# Nanobody design against Salmonella enterica TolA

Target, the cell envelope integrity protein TolA: MMMAGLKIFRLMPFFLFLLAGSSSAAGDEANETDIINYTKVLKITIKNTGGSVFNAYKGKSCVLKMHIARDGSLLGFSTESGTPDLCNKLSDVMHNIKKLPAPPSDAIYDKFRDTHLSFTP

Starting nanobody (VHH), numbered sequentially along the chain: QVQLQESGGGLVQAGGSLRLSCAASGFTVSSDLMGWYRQAPGKEREFVAWIFPSGSTVYADSVKGRFTISRDNAKNTVYLQMNSLKPEDTAVYYCARLDTRSSGAPMYWGQGTQVTVSS

Computed backbone of the complex, before any changes:
Amino acid sequence: MMMAGLKIFRLMPFFLFLLAGSSSAAGDEANETDIINYTKVLKITIKNTGGSVFNAYKGKSCVLKMHIARDGSLLGFSTESGTPDLCNKLSDVMHNIKKLPAPPSDAIYDKFRDTHLSFTP
Amino acid sequence: QVQLQESGGGLVQAGGSLRLSCAASGFTVSSDLMGWYRQAPGKEREFVAWIFPSGSTVYADSVKGRFTISRDNAKNTVYLQMNSLKPEDTAVYYCARLDTRSSGAPMYWGQGTQVTVSS
């Protein structure tokens, strides 16, 4: 009978449902951790692709704008600001990248499909 | 101290399977980004797979559908199940840890295990 369900969903059940559905374990840990980790996956992939090219640019930075498909295909990029020599080298490296590691979920894809990355070798 | 010890490499015929293991000590594998890289002779080390703390996984295109990364938190061990192996999979396979909680997010490597796939 719906009355049993109504007893469960009074104000206290409503809080329990919200806690269960949006509990801190699921919301804070999974999404925030995956965002941080995927950012680092992107940075390490670019750094490894460039290899020794970036050795001269320690301590410098370049802001990279990227468009990434759900499967990780690099659809486009541009360097927006930073140390000019580093940004030029970064652009050369990015032209050699067809695919990056794919976003691990649709939620991460939505976050990173059009993204800015502060690249500091 | 942090240590990563790979095992399970060897010689296998094309089409065969191997399961690599990475036993970790000095940290908890479920807390960090864990993965596998490989390096073939004369080539640069290349990405194979990541497993995120959340359990989400990411694969290189060349191994999707053939390789599976997993972990056993009770054993503090990460695995790479490699099926339908090809000669092009011949490489030294390295366990990798990206310490996402420490400043600078340092990368740690195991010693590597040789995988050789014969035709």

All structures and binding outcomes here were computed, and it would take experiments to confirm them.

## CDR1 and CDR2 side chains

The first design combined L33F in the nanobody's CDR1 with S56A in CDR2, and it was a poorer predicted binder than the start. One mutation replaced leucine with an aromatic ring, and the other removed a hydroxyl. Neither this design nor the start could be placed reliably on TolA, so contacts could not explain the difference.

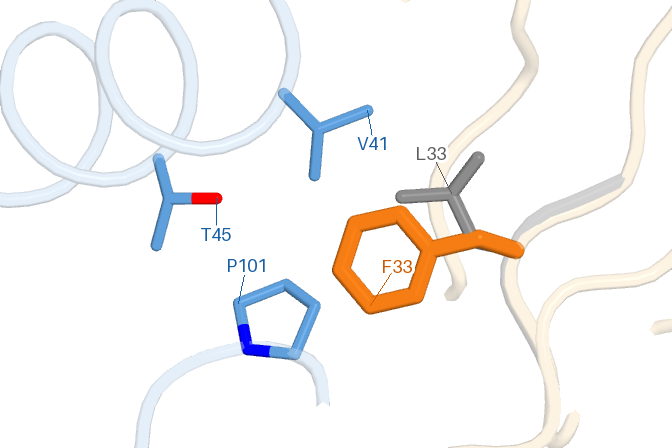
L33F near target V41, T45 and P101, with the old binder laid onto the new pose; the old side chain is gray, the new one orange and target residues blue. In every panel, a dashed line is a polar contact in that particular model; the text follows the consensus of the predictions, so the two can differ.

L33K, made alone on the starting sequence, weakened predicted binding. It put a flexible, positively charged side chain in place of a hydrophobic one, and the binding orientation remained uncertain.

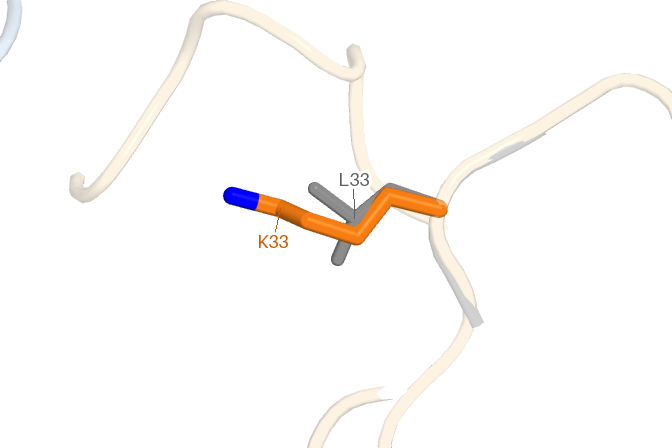
L33K, with the old binder laid onto the new pose and no target residue near enough to draw.

F52V in CDR2 was computed to be unfavorable relative to the start. Valine offers much less nonpolar surface than phenylalanine, but without a trustworthy pose no particular lost contact could be blamed.

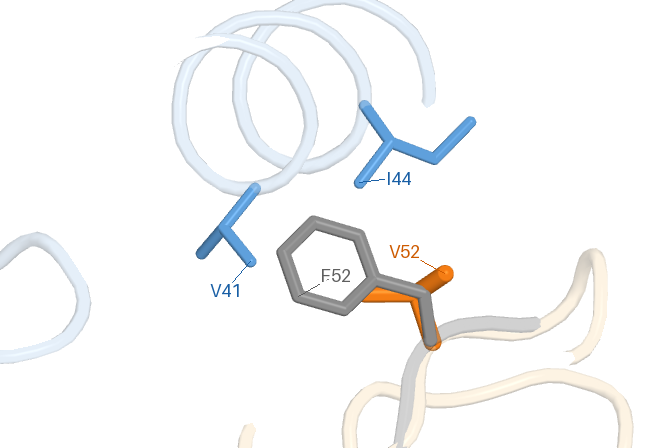
F52V near target V41 and I44, with the old binder laid onto the new pose.

Pairing P53T with V58Y, both in CDR2, gave a poorer predicted binder. The loop lost a rigid proline and gained a bulky aromatic group, again without settling on the target. The starting sequence remained the best design so far.

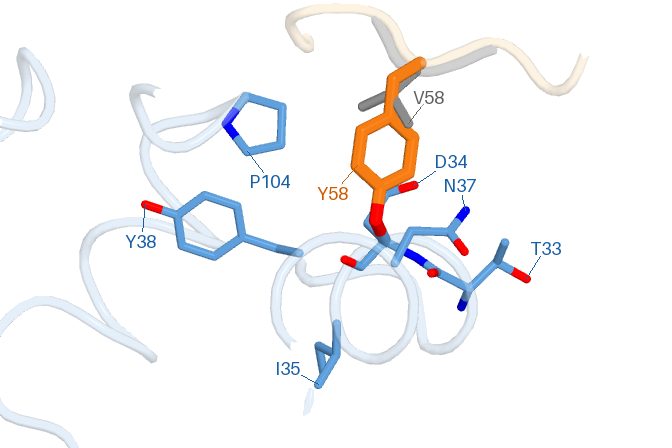
V58Y with target T33, D34, I35, N37, Y38 and P104, the old binder overlaid on the new pose.

## CDR3 and the neighboring loops

S103D in CDR3 made predicted binding far stronger than at the start. The nanobody now adopted a well-defined pose, in which D103 formed a salt bridge with K43 in a helical stretch of the target. Aspartate supplies a negative charge that serine lacks, and pairing it with the lysine plausibly anchored the loop. This became the best design so far.

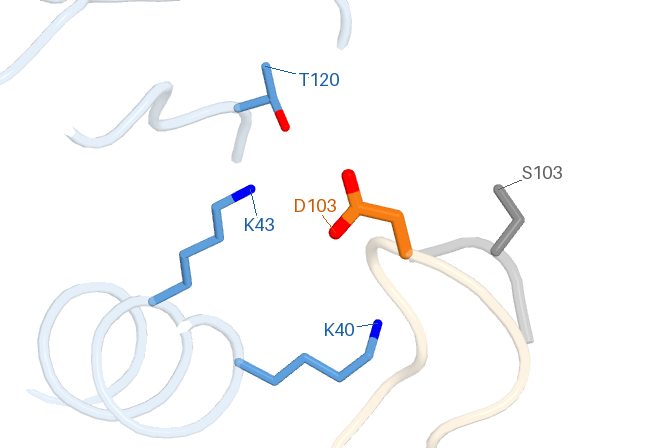
S103D with target K40, K43 and T120, the old binder overlaid on the new pose.

The next design added T57M, D103A and M107F, and was a far poorer predicted binder. Beforehand, binder T57 had grazed target P104, M107 had rested against target I44, and D103 had paired with target K43. Afterward there was no dependable pose. Alanine cannot form the salt bridge, a likely cause, although the two larger side chains may have contributed.

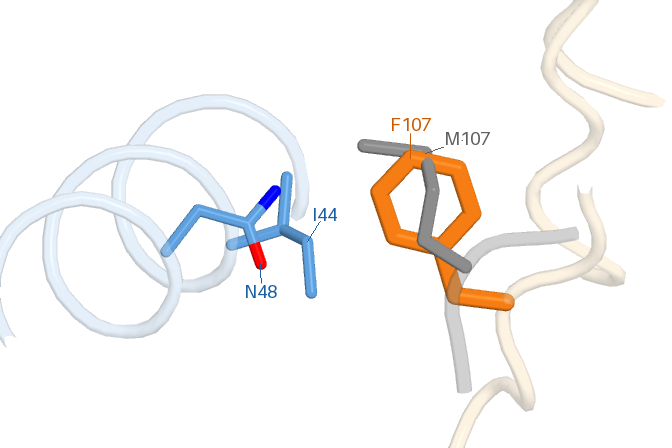
M107F with target I44 and N48.

Together, L33Y, L98K and T100N were computed to be highly unfavorable against the S103D design. In that design, binder L33 lay against target N37 and V41, L98 met target K40 and I44, and T100 lightly contacted target N37 and K40. The mutant's placement became uncertain even though D103 was intact. A lysine beside target K40 could have been repelled, and tyrosine could have crowded the helix, but neither effect was isolated.

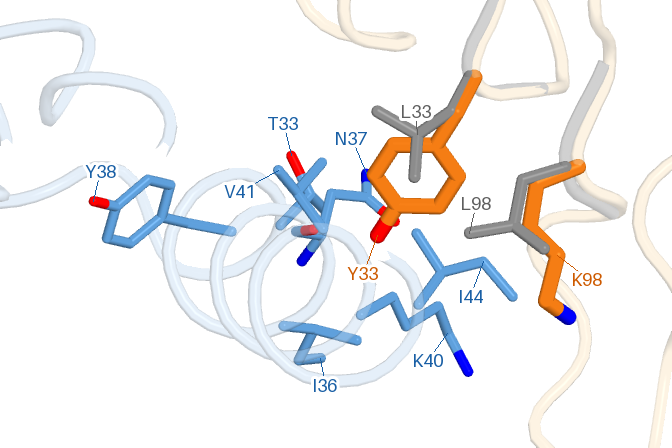
L33Y and L98K laid onto the earlier pose, with target T33, I36, N37, Y38, K40, V41 and I44.

With F52L, S54G and D103S, predicted binding was much weaker, and the nanobody took a different pose. Binder F52 had covered target D34, N37, Y38, V41 and P104, whereas leucine met target N37, K40 and V41. Binder S54 had hydrogen-bonded to target D34, and D103 had bridged to target K43; neither replacement kept a steady contact. Losing polar anchors in both loops, along with the ring, probably allowed the shift.

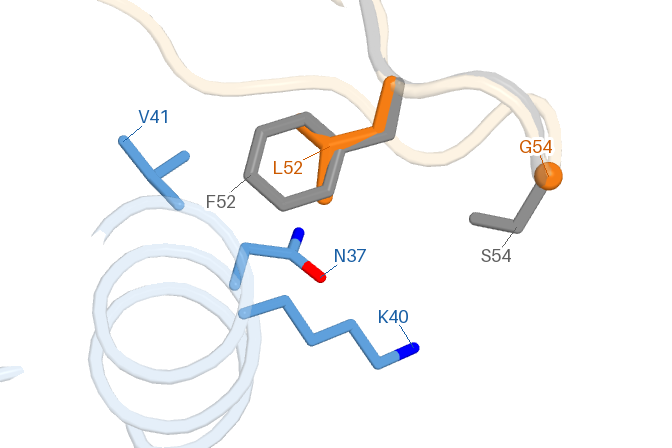
F52L and S54G with target N37, K40 and V41, the old binder overlaid on the new pose.

A design carrying S31G, S56D and D103S was a much poorer predicted binder than the best design so far, and its orientation was unresolved. Binder S31 had made no consistent contact, but S56 had hydrogen-bonded to target D34. Aspartate there would bring two negative charges together, which may have compounded the loss of the salt bridge to target K43.

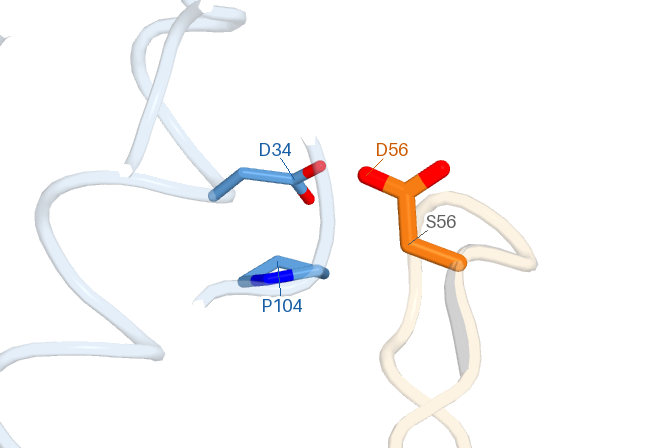
S56D laid onto the earlier pose, with target D34 and P104.

The CDR3 mutations T100N, G104D and A105G strengthened predicted binding. Where T100 had only brushed the helix, N100 made a backbone hydrogen bond with target K40. Binder positions 104 and 105 had lacked stable contacts; now D104 made a backbone hydrogen bond with target K47 and a hydrogen bond to target T120, while G105 grazed target I44.

Elsewhere, binder L33 gained contact with target K40, and binder D61 no longer sat near the like-charged target D71. Another acidic group plausibly suited this lysine-rich surface, though the credit could not be divided among the mutations. All three were carried forward with S103D.

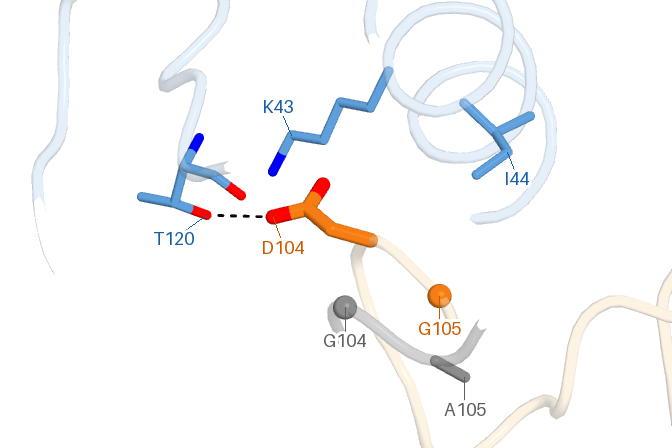
G104D and A105G with target K43, I44 and T120.

On this new background, F52D, R101G and D103S were computed to be strongly unfavorable, leaving no reliable pose. Binder R101 had made only marginal contact with target K40, so the other mutations seemed likelier causes. One put a carboxylate where the ring had lain against target Y38, V41 and P104, and the other removed the charge paired with target K43.

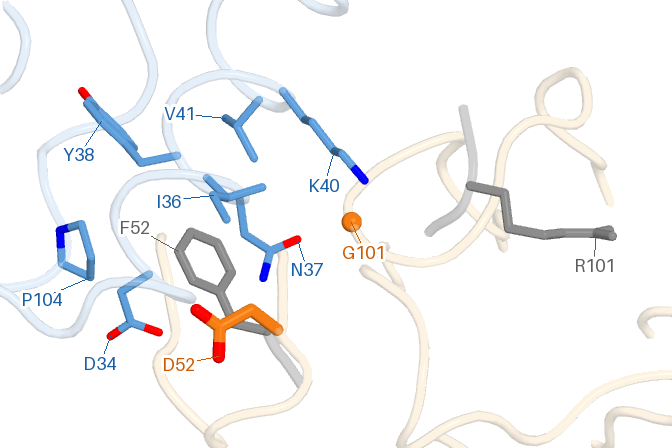
F52D and R101G laid onto the earlier pose, with target D34, I36, N37, Y38, K40, V41 and P104.

## The CDR2 serines and target D34

S56R left predicted binding about the same. The serine's hydrogen bond to target D34 became a salt bridge, and the long arginine side chain lay along target P104 and S105. Binder V58 gained contact with target A102, and D99 gained a backbone hydrogen bond with target K40, while binder D104 lost its backbone bond with target K47. The gains may have been offset by that loss or by the cost of immobilizing arginine. The mutation was not kept.

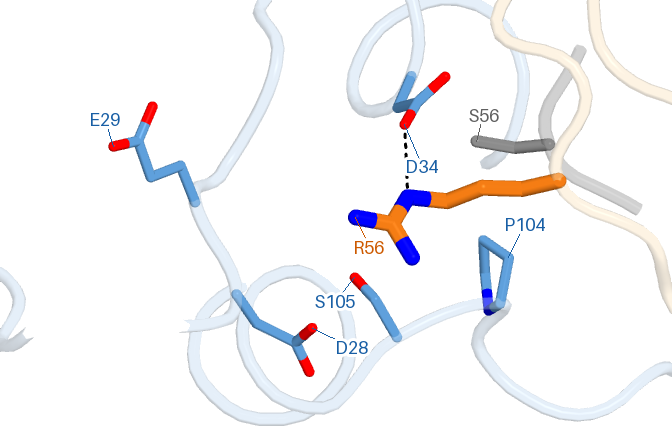
S56R with target D28, E29, D34, P104 and S105.

S54A with S102T produced a far poorer predicted binder. Lacking a hydroxyl, A54 only skimmed target N31 and D34. Binder S56 also lost its hydrogen bond to target D34, F52 came away from target V41, and L33 from target K40. New contacts did not compensate, among them a backbone hydrogen bond between T102 and target K40, which S102 had merely grazed. The loss of both serine bonds was a plausible cause, although S102T was not tested alone.

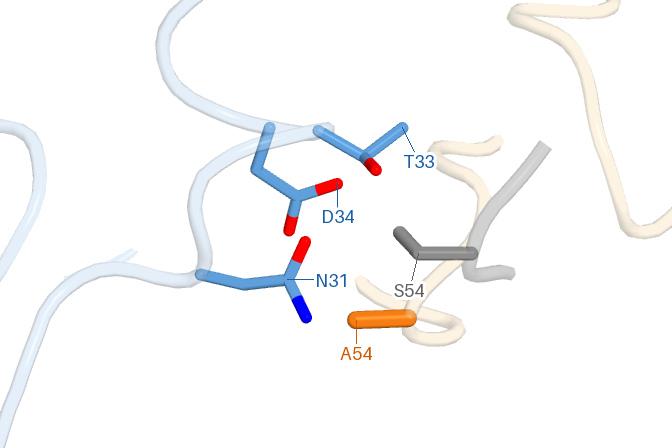
S54A with target N31, T33 and D34.

Combining S56G and D103S made predicted binding far weaker. G56 gave up the hydrogen bond to target D34 and only brushed target P104. S103 still reached target K43, but through a neutral hydrogen bond, which suggested that the charge mattered beyond simple contact. Binder F52 also lost contact with target V41, and N100 its backbone bond with target K40, while D99 gained one. Either mutation could have contributed.

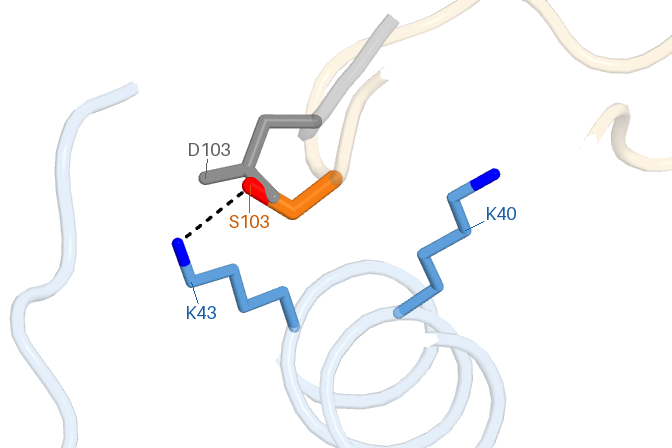
D103S with target K40 and K43.

## CDR2 along the target's helix and proline-rich loop

V58I together with L98A was computed to be favorable. Binder V58 had contacted target P101 and P104; the larger isoleucine spanned from V41 on the target helix to P104 on the target loop. In CDR3, L98 had rested on target I44, whereas alanine only grazed target K40 and I44, and binder W50 now lay against I44. Isoleucine may have filled the nonpolar space better while alanine let the tryptophan approach, but neither was tested separately.

The polar contacts shifted too. Binder D104 gained a salt bridge with target K43 and lost its backbone bond with target K47, and D99 replaced N100 in the backbone bond with target K40. This became the best design so far.

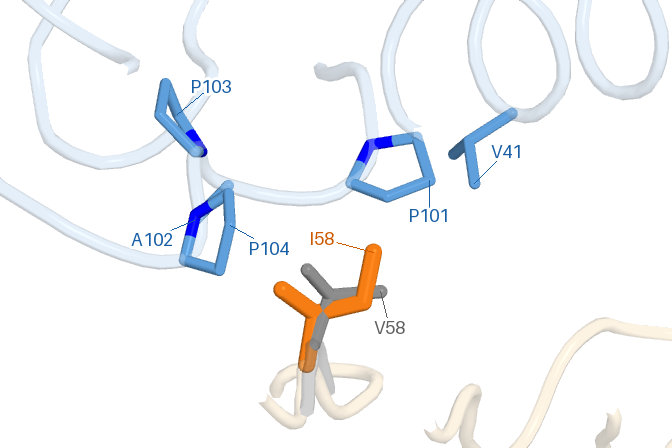
V58I with target V41, P101, A102, P103 and P104.

F52D with the reversion I58V gave a much poorer predicted binder that could not be positioned with confidence. Binder F52 and I58 had both contacted target V41 and P104. Valine at position 58 had supported a defined pose earlier, so F52D was the likelier cause: it removed the ring from a largely nonpolar patch and placed a negative charge near target D34.

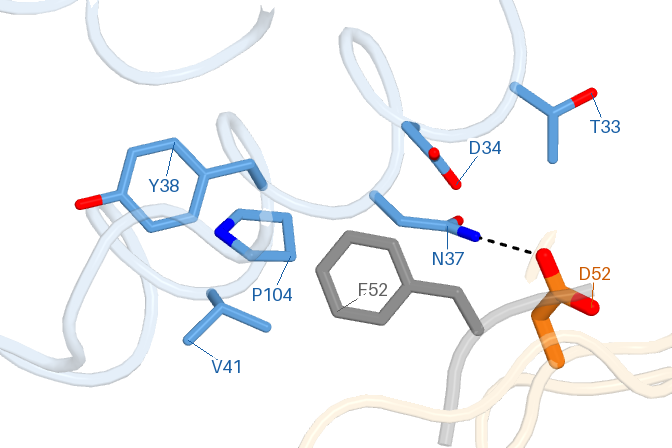
F52D with target T33, D34, N37, Y38, V41 and P104.

S54G alone weakened predicted binding and was not kept. Glycine retained only a light contact with target D34 in place of the hydrogen bond, and binder S56 lost its bond to that residue as well, although P53 gained contact with target T33. The same pattern had accompanied S54A, suggesting that the S54 hydroxyl helped hold the loop so that both serines could reach the aspartate.

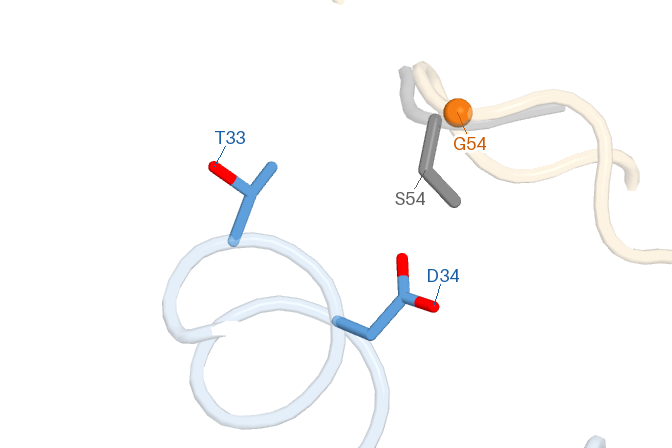
S54G with target T33 and D34.

## The whole interface

The best design overall carried V58I, L98A, T100N, S103D, G104D and A105G. It was a far better predicted binder than the start, with a confidently modelled interface.

Final sequence: QVQLQESGGGLVQAGGSLRLSCAASGFTVSSDLMGWYRQAPGKEREFVAWIFPSGSTIYADSVKGRFTISRDNAKNTVYLQMNSLKPEDTAVYYCARADNRSDDGPMYWGQGTQVTVSS

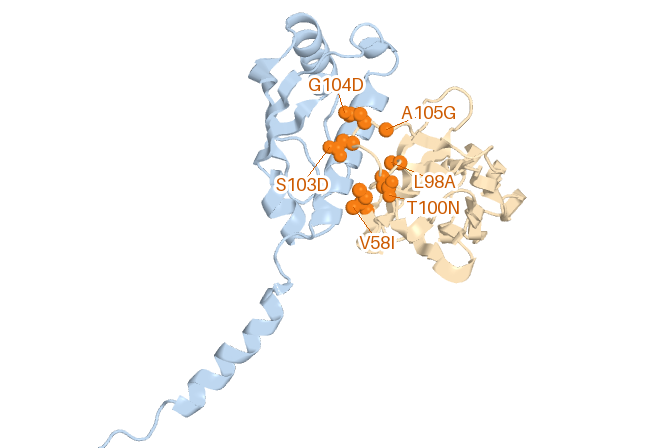
The final complex, with the target pale blue, the binder pale orange and side chains that differ from the start as orange spheres.

The predictions favored an acidic CDR3 facing the lysines of the TolA helix. Aspartate at binder position 103, paired with target K43, had the clearest support because it was introduced alone. In the final model, binder D104 added salt bridges with target K43 and K47 and a hydrogen bond to target T120.

In CDR2, they favored an aromatic F52 against target Y38, V41 and P104, and hydrogen-bond donors for target D34: serine at position 54, and serine or, about equally, arginine at 56. Isoleucine at 58 was favored in combination with a small alanine at 98, with binder L33, W50 and M107 covering the patch around target V41 and I44. Framework Y37, F47 and D61 contacted target N48, P101 and K99, respectively, but were never varied.

The predictions argued against removing the charge at binder position 103, the ring at 52 or the hydroxyl at 54. Less certainly, since these came with other mutations, they disfavored an acidic side chain beside target D34 and a lysine beside target K40.